# Redesigning a three-helix minibinder against a DUF3781 domain, trial by trial

Phe32 is the landmark of this site: an aromatic side chain on a helix of the target, a DUF3781 domain-containing protein from Prevotella. The same helix offers Glu28, Ser31, Glu35, Ile36 and Glu38. Beside it lie a loop, Gly21 to Leu24, and a polar-edged patch running from Asn56 to His60, with Ile77 nearby.

Target sequence: MIIEKLCYTELVYDRINRKLGLHLSPHEIESFVSEIIESTDDAHIQKRGKNYYVTNDAAHVRIRVNSFKYGVITVDII

The binder is a 69-residue minibinder that meets the target with its helices 1 and 3. In the starting design, binder Phe10, Phe57 and Leu58 pack against target Phe32, while binder Arg65 forms a salt bridge with target Glu35.

Starting binder sequence: SVQEEIQETFRRAFQLLSAGPPGAEEEAQRMKRRFLERNAGELSDFEREVFASYMNFLIAAYRRRRARQ

Modelled complex:
Amino acid sequence: MIIEKLCYTELVYDRINRKLGLHLSPHEIESFVSEIIESTDDAHIQKRGKNYYVTNDAAHVRIRVNSFKYGVITVDII
Amino acid sequence: SVQEEIQETFRRAFQLLSAGPPGAEEEAQRMKRRFLERNAGELSDFEREVFASYMNFLIAAYRRRRARQ
């Protein structure tokens, strides 16, 4: 599963907090992102070009993950 | 500010539900209601919807974890 392979750069934690308007620790961010992906139906996980787009309307969030290295690139409020 | 209160409320709820003491879900629901009541006049409809969605997601995730145990 994508969750088992996710990786994070140090800069992405600040980006995620900023994009979501939150103030979570790195560990809390990783838990939150994993829970979003785990709760997202496969039909709402799409590979487009180099990236997976995980769209979770219930959480008002879309997560972009690099498909080669599984690096979390960003999140967006939708 | 309201934005700081959003951040603090969500973080506290996240920590509470991660630890999962007895009554954690009821307390998280109470935190959500209090925040929305206290700040009803200071948030746009979209901001309230996003906050409620974040809190509801945490609570739902907690329920799923408990169901797997």

Every structure and every binding effect described here is computed, not measured, and would need experiments to confirm it. Each trial changes the working design, meaning the best one so far, and a variant replaces it only if it is predicted to bind better.

Trial 1. The substitutions are Phe14 to Ala, Gln15 to Arg and Arg65 to His. On helix 1, Phe14 packs on target Glu28 and Ser31, and Gln15 hydrogen-bonds to Glu28; on helix 3, Arg65 pairs with target Glu35. Together the changes are predicted to be strongly damaging, and the starting design remains the working design. The model finds no dependable placement for the variant, so its new contacts cannot be read. Losing the bulk of Phe14 and the full charge of Arg65 may both contribute, but the trial cannot separate them.

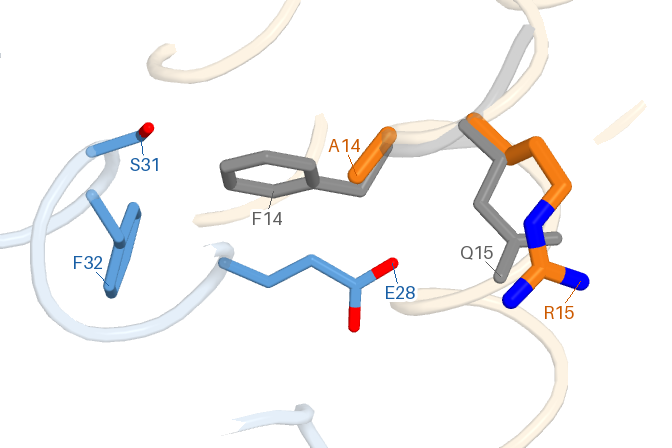
Binder Phe14 to Ala and Gln15 to Arg, laid onto the earlier design's pose, with the old side chains gray, the new ones orange and target Glu28, Ser31 and Phe32 blue. Throughout, dashed lines are the polar contacts of just the one model drawn; the description keeps to bonds found in a majority of the models.

Trial 2. A single substitution, Arg11 to Ala, falls on helix 1, where the arginine only grazes target His23, Leu24 and Glu28. It is expected to hurt binding, so the working design is unchanged. Again no reliable pose emerges. Alanine removes both length and positive charge, which may matter near the acidic Glu28, even though the original contacts are light.

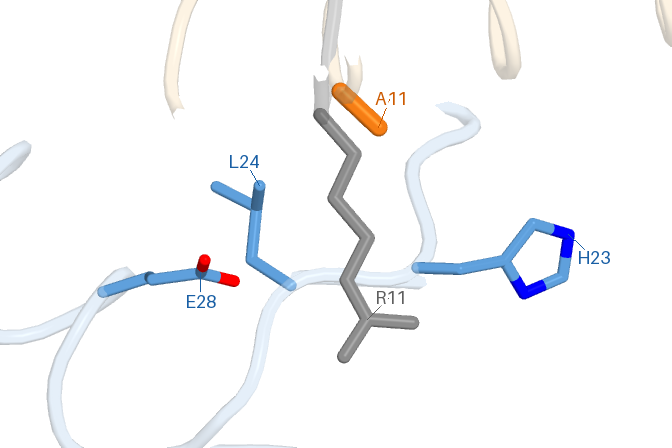
Binder Arg11 to Ala, with target His23, Leu24 and Glu28.

Trial 3. Ile6 to Arg changes a residue near the start of helix 1 that has only a glancing contact with target Gly21. The substitution is predicted to be advantageous, and the variant becomes the working design. Arg6 now hydrogen-bonds through its side chain to the backbone of Gly21. A likely reason is that a long polar side chain can use the exposed loop backbone, which isoleucine cannot.

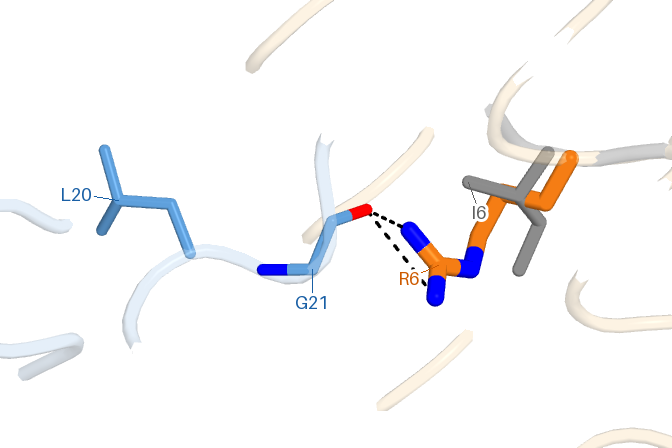
Binder Ile6 to Arg, with target Leu20 and Gly21.

Trial 4. Phe14 to Leu and Gln15 to Arg are joined by Ser53 to Thr on helix 3. Phe14 packs on target Glu28, Ser31 and Phe32, Gln15 hydrogen-bonds to Glu28, and Ser53 hydrogen-bonds to target His60. The set is expected to hurt binding badly, and the working design stays. With no trustworthy pose, the contacts do not explain the result. Leucine and threonine are both fairly mild replacements, so the cause stays open.

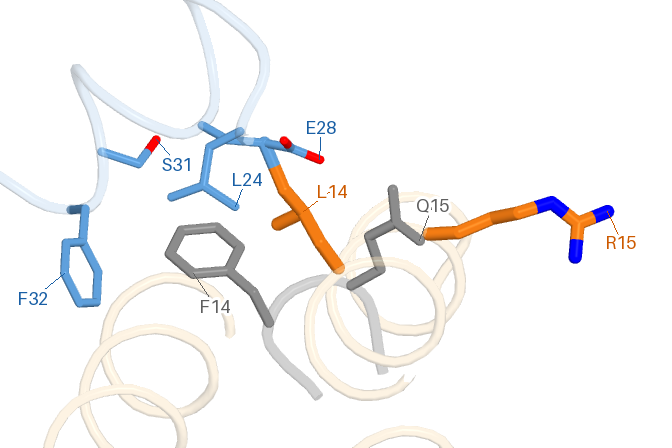
Binder Phe14 to Leu and Gln15 to Arg, with target Leu24, Glu28, Ser31 and Phe32.

Trial 5. Three helix 3 residues change: Phe46 to Glu, Asn56 to Asp and Arg66 to Lys. Only Phe46 touches the target, packing on Ile77. The combination is predicted to be strongly damaging and is not carried forward. Glu46 makes no lasting contact, and the neighboring Glu49 loses its hold on target His60, although binder Gln7 gains a hydrogen bond to His23. A charged side chain is a poor match for greasy Ile77, which probably accounts for part of the loss.

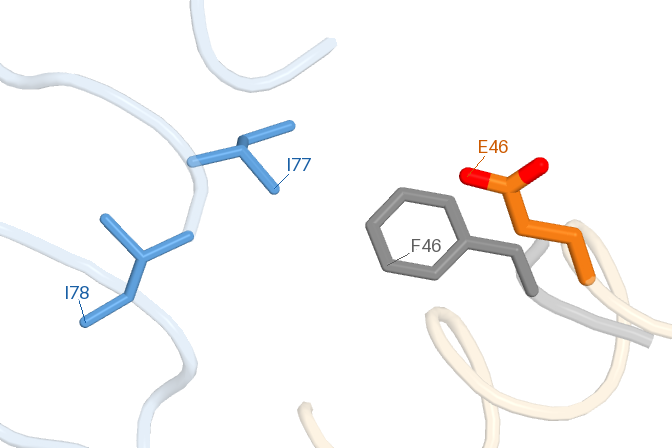
Binder Phe46 to Glu, with target Ile77 and Ile78.

Trial 6. On helix 1, Arg6 becomes Glu, Phe10 becomes Val and Phe14 becomes Glu. Arg6 holds the Gly21 backbone, Phe10 packs on target Leu22, Leu24 and Phe32, and Phe14 covers Glu28, Ser31 and Phe32. The result is predicted to be damaging, so the working design stands. The binder is modelled in a different place, with Glu6 against target Leu11, Val10 just reaching Arg15, and Glu14 in a salt bridge with Arg18. One plausible reason is that losing two aromatic rings weakens the grip on the original greasy surface.

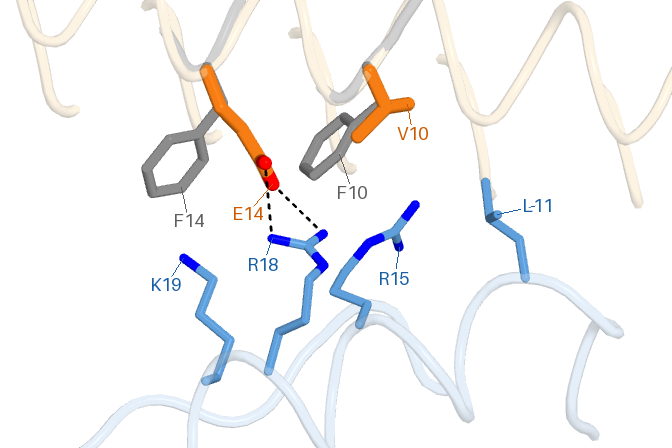
Binder Phe14 to Glu and Phe10 to Val, with the old binder laid onto the new pose, and target Leu11, Arg15, Arg18 and Lys19.

Trial 7. Phe10 to Lys and Phe14 to Met alter the same helix 1 face, while Arg64 to Val removes a helix 3 partner of target Glu35. The two phenylalanines have the contacts described in trial 6. This set is expected to hurt strongly, leaving the working design as it was. The modelled pose shifts: Lys10 pairs with target Glu35, Met14 packs on Ala58 and Ala59, and Val64 on Ile77. The new salt bridge apparently does not repay the lost aromatic packing.

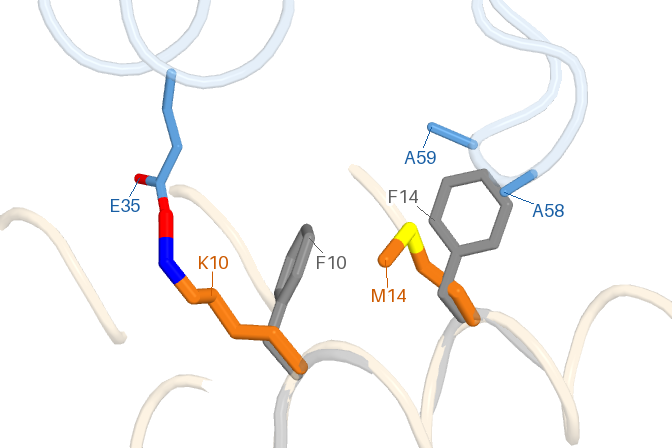
Binder Phe14 to Met and Phe10 to Lys, with the old binder laid onto the new pose, and target Glu35, Ala58 and Ala59.

Trial 8. The substitutions are Gln3 to Glu on helix 1, Arg34 to Glu on helix 2 and Tyr54 to Arg on helix 3. Gln3 and Arg34 have no steady contact with the target; Tyr54 packs on target Leu22. Together they are predicted to be strongly advantageous, and this variant becomes the working design. Arg54 packs on target Ala59 and hydrogen-bonds to the backbone of Leu20, Ala59 and His60. Gln7 now reaches the Gly21 backbone, and Ser53 swaps His60 for the backbone of Ala58. Arg54's long, polar side chain is the likeliest contributor, since neither new glutamate touches the target, but the trial does not isolate it.

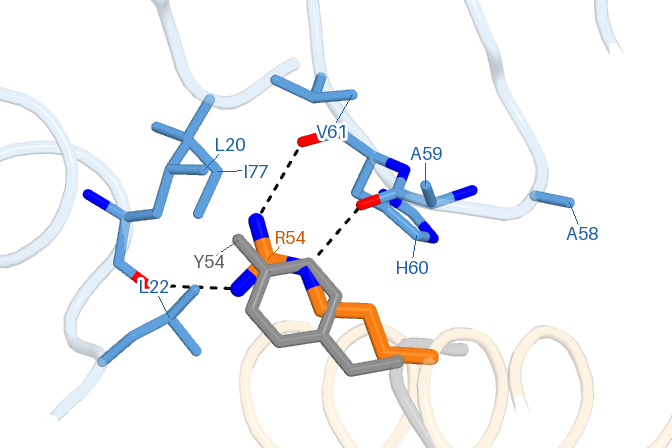
Binder Tyr54 to Arg, with target Leu20, Leu22, Ala58, Ala59, His60, Val61 and Ile77.

Trial 9. Phe14 to Tyr and Gln15 to Arg come with Ser53 to Leu. Phe14 packs on target Glu28, Ser31 and Phe32, Gln15 hydrogen-bonds to Glu28, and Ser53 to the Ala58 backbone. The prediction is strongly damaging, and the working design is kept. No firm pose is available. Tyrosine preserves the ring, so loss of aromaticity cannot be the reason here; leucine's inability to replace serine's hydrogen bond may be one.

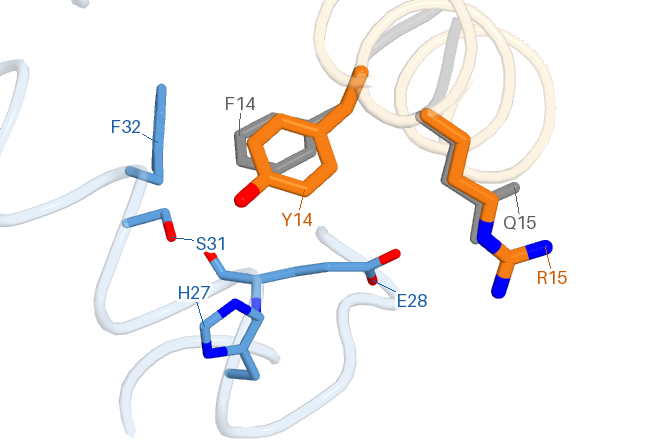
Binder Phe14 to Tyr and Gln15 to Arg, laid onto the earlier design's pose, with target His27, Glu28, Ser31 and Phe32.

Trial 10. Arg11 to Gln is tried alone; the arginine now packs on target Leu24. It is expected to hurt binding strongly, and the working design does not change. Gln11 itself does well locally, packing on target His23 and Leu24 and hydrogen-bonding to the His23 backbone. Elsewhere, though, Arg6 and Gln7 lose the Gly21 backbone and Arg54 loses that of Leu20. Those losses may outweigh the local gain, and the missing positive charge may add to them.

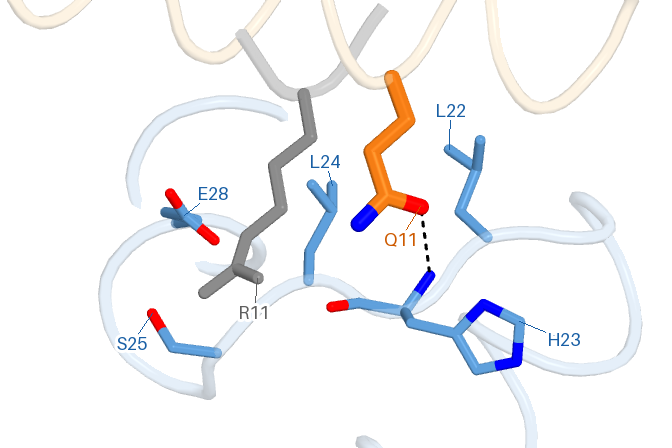
Binder Arg11 to Gln, with target Leu22, His23, Leu24, Ser25 and Glu28.

Trial 11. Arg6 to Lys is combined with Phe57 to Ile and Ala61 to Leu on helix 3. Arg6 holds the Gly21 backbone, Phe57 packs on target Phe32, Glu35, Ile36, Ala58 and Ala59, and Ala61 sits against Glu35. The trio is predicted to be strongly damaging and is dropped. The pose is too uncertain to interpret. Isoleucine lacks the flat ring of Phe57, the broadest contact of the three, but the blame remains shared.

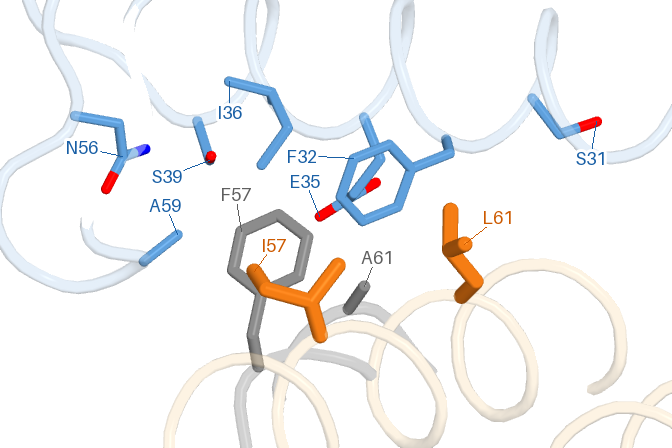
Binder Phe57 to Ile and Ala61 to Leu, with target Ser31, Phe32, Glu35, Ile36, Ser39, Asn56 and Ala59.

Trial 12. Phe10 to Met, Ser53 to Arg and Arg64 to Asp affect, in turn, the packing on target Leu22, Leu24 and Phe32, the hydrogen bond to the Ala58 backbone, and the salt bridge with Glu35. Binding is expected to suffer greatly, and the working design persists. No confident contacts can be listed. Asp64 would put negative charge near the acidic Glu35, a probable though unisolated problem.

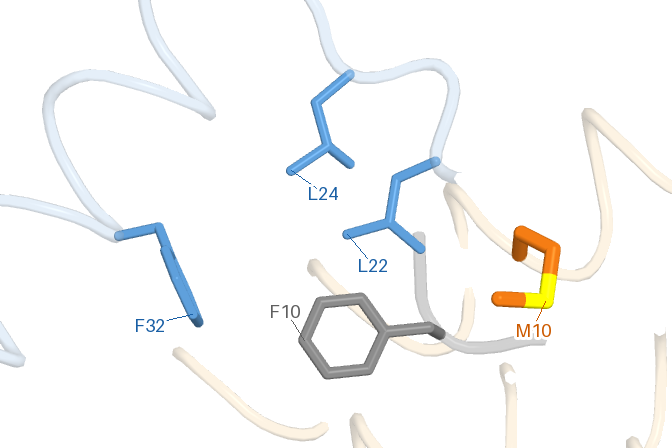
Binder Phe10 to Met, with target Leu22, Leu24 and Phe32.

Trial 13. Phe14 to Leu, Phe46 to Leu and Glu49 to Pro alter residues that pack on target Glu28, Ser31 and Phe32, on Ile77, and on His60. The combination is predicted to be damaging, so nothing is carried forward. Leu14 shifts to target Leu24 and Glu28, Leu46 loses Ile77, and Pro49 only grazes His60. Arg11 and Gln15 gain packing on Glu28, while Arg68 loses its salt bridge with Glu38. Proline is poorly suited to the middle of a helix, which may add to the lost packing.

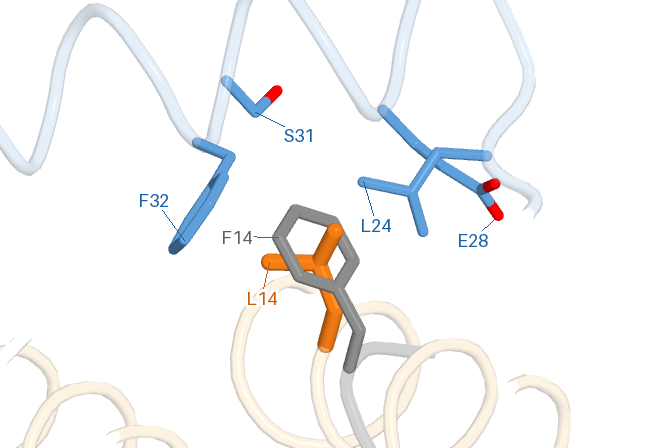
Binder Phe14 to Leu, with target Leu24, Glu28, Ser31 and Phe32.

Trial 14. Arg54 to Glu is a lone substitution at the helix 3 residue that packs on target Ala59 and reaches the backbone of Leu20, Ala59 and His60. It is predicted to be strongly damaging; the working design holds. The model gives no reliable pose. Glutamate is shorter and oppositely charged, so it probably cannot take over arginine's contacts.

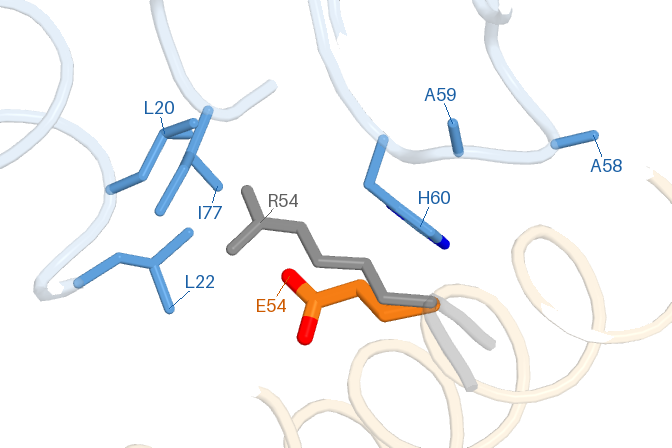
Binder Arg54 to Glu, with target Leu20, Leu22, Ala58, Ala59, His60 and Ile77.

Trial 15. Phe10 to Trp, also alone, enlarges the aromatic side chain packed on target Leu22, Leu24 and Phe32. The change is expected to hurt strongly, and the working design remains. Trp10 keeps Leu22 and Phe32 but loses Leu24. Phe14 picks up Leu24, yet Arg11 loses it, and the hydrogen bonds from Arg6 to Gly21 and Ser53 to Ala58 disappear. The larger ring system may simply be too bulky for this spot.

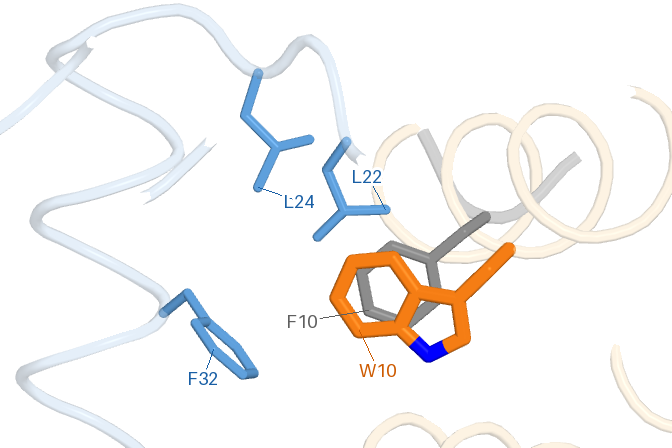
Binder Phe10 to Trp, with target Leu22, Leu24 and Phe32.

Trial 16. Ser18 to Gln, Phe46 to Glu and Arg54 to Gln are made together. Ser18 has no steady contact, Phe46 packs on target Ile77, and Arg54 has the contacts given in trial 14. The set is predicted to be damaging, and the working design is retained. Gln18 only brushes target Ser31, Glu46 touches nothing lasting, and Gln54 keeps just the Ala59 backbone hydrogen bond. Ser53 also loses Ala58. Glutamine's shorter side chain may explain the reduced reach at position 54.

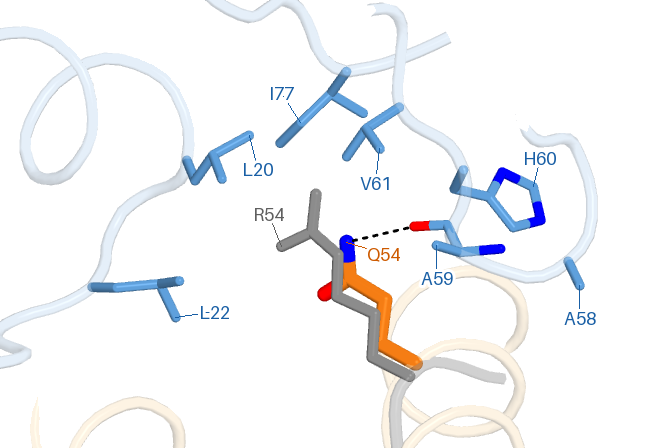
Binder Arg54 to Gln, with target Leu20, Leu22, Ala58, Ala59, His60, Val61 and Ile77.

Trial 17. Phe57 to Met, made alone, replaces the ring that packs on target Phe32, Glu35, Ile36, Ala58 and Ala59. It is predicted to be strongly damaging and is not adopted. Met57 still packs on Phe32 and Ile36 but loses the other three. Ser53's hydrogen bond to Ala58 and Arg65's salt bridge with Glu35 go too. A flexible, narrower side chain probably covers this surface less well than phenylalanine.

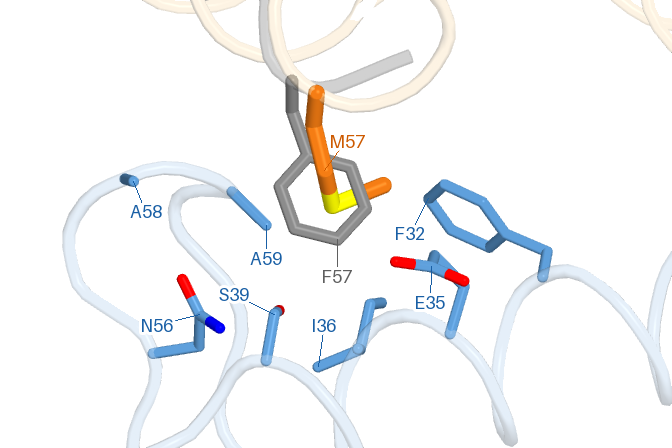
Binder Phe57 to Met, with target Phe32, Glu35, Ile36, Ser39, Asn56, Ala58 and Ala59.

The overall best is therefore the variant from trial 8, which carries Arg6, Glu3, Glu34 and Arg54. It is predicted to bind far better than the starting design.

Final binder sequence: SVEEERQETFRRAFQLLSAGPPGAEEEAQRMKREFLERNAGELSDFEREVFASRMNFLIAAYRRRRARQ

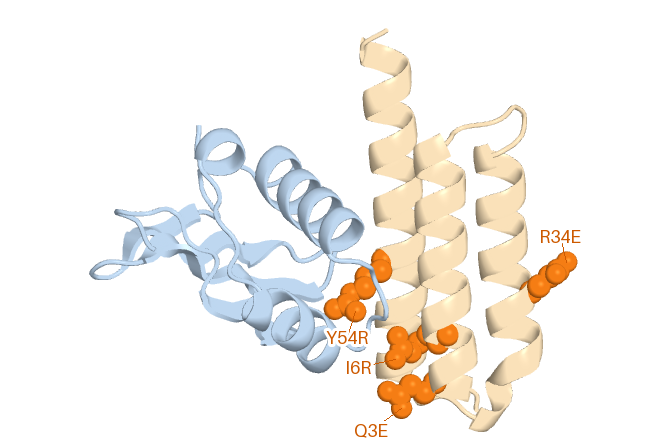
The whole final complex, with the target pale blue, the binder pale orange and the side chains that differ from the start shown as orange spheres.

What this target wants, according to the predictions, is an aromatic core with polar, positively charged edges. Around target Phe32, phenylalanine is favored at binder positions 10 and 57: tryptophan at 10 and methionine at 57 each hurt on their own. Phe14 also appears valuable, but every replacement there came with other changes. The same doubt applies to Phe46 against Ile77, where neither glutamate nor leucine kept the contact.

At the loop, the predictions favor a long side chain at position 6 that can reach the Gly21 backbone, and arginine at position 11, where both alanine and glutamine hurt alone. Across the interface, Arg54 suits the exposed backbone of Leu20, Ala59 and His60. Glutamate there hurts alone, while the gain over tyrosine arrived with two other substitutions. Arg64, Arg65 and Arg68 match the acidic Glu35 and Glu38, so negative charge facing those residues looks unwise, though no trial tests this by itself. Ser53 and Gln15 are best left alone for now: their replacements appeared only in losing combinations. The broader caution is to judge a substitution by the whole interface, since a new local contact can come with losses elsewhere, as Gln11 shows.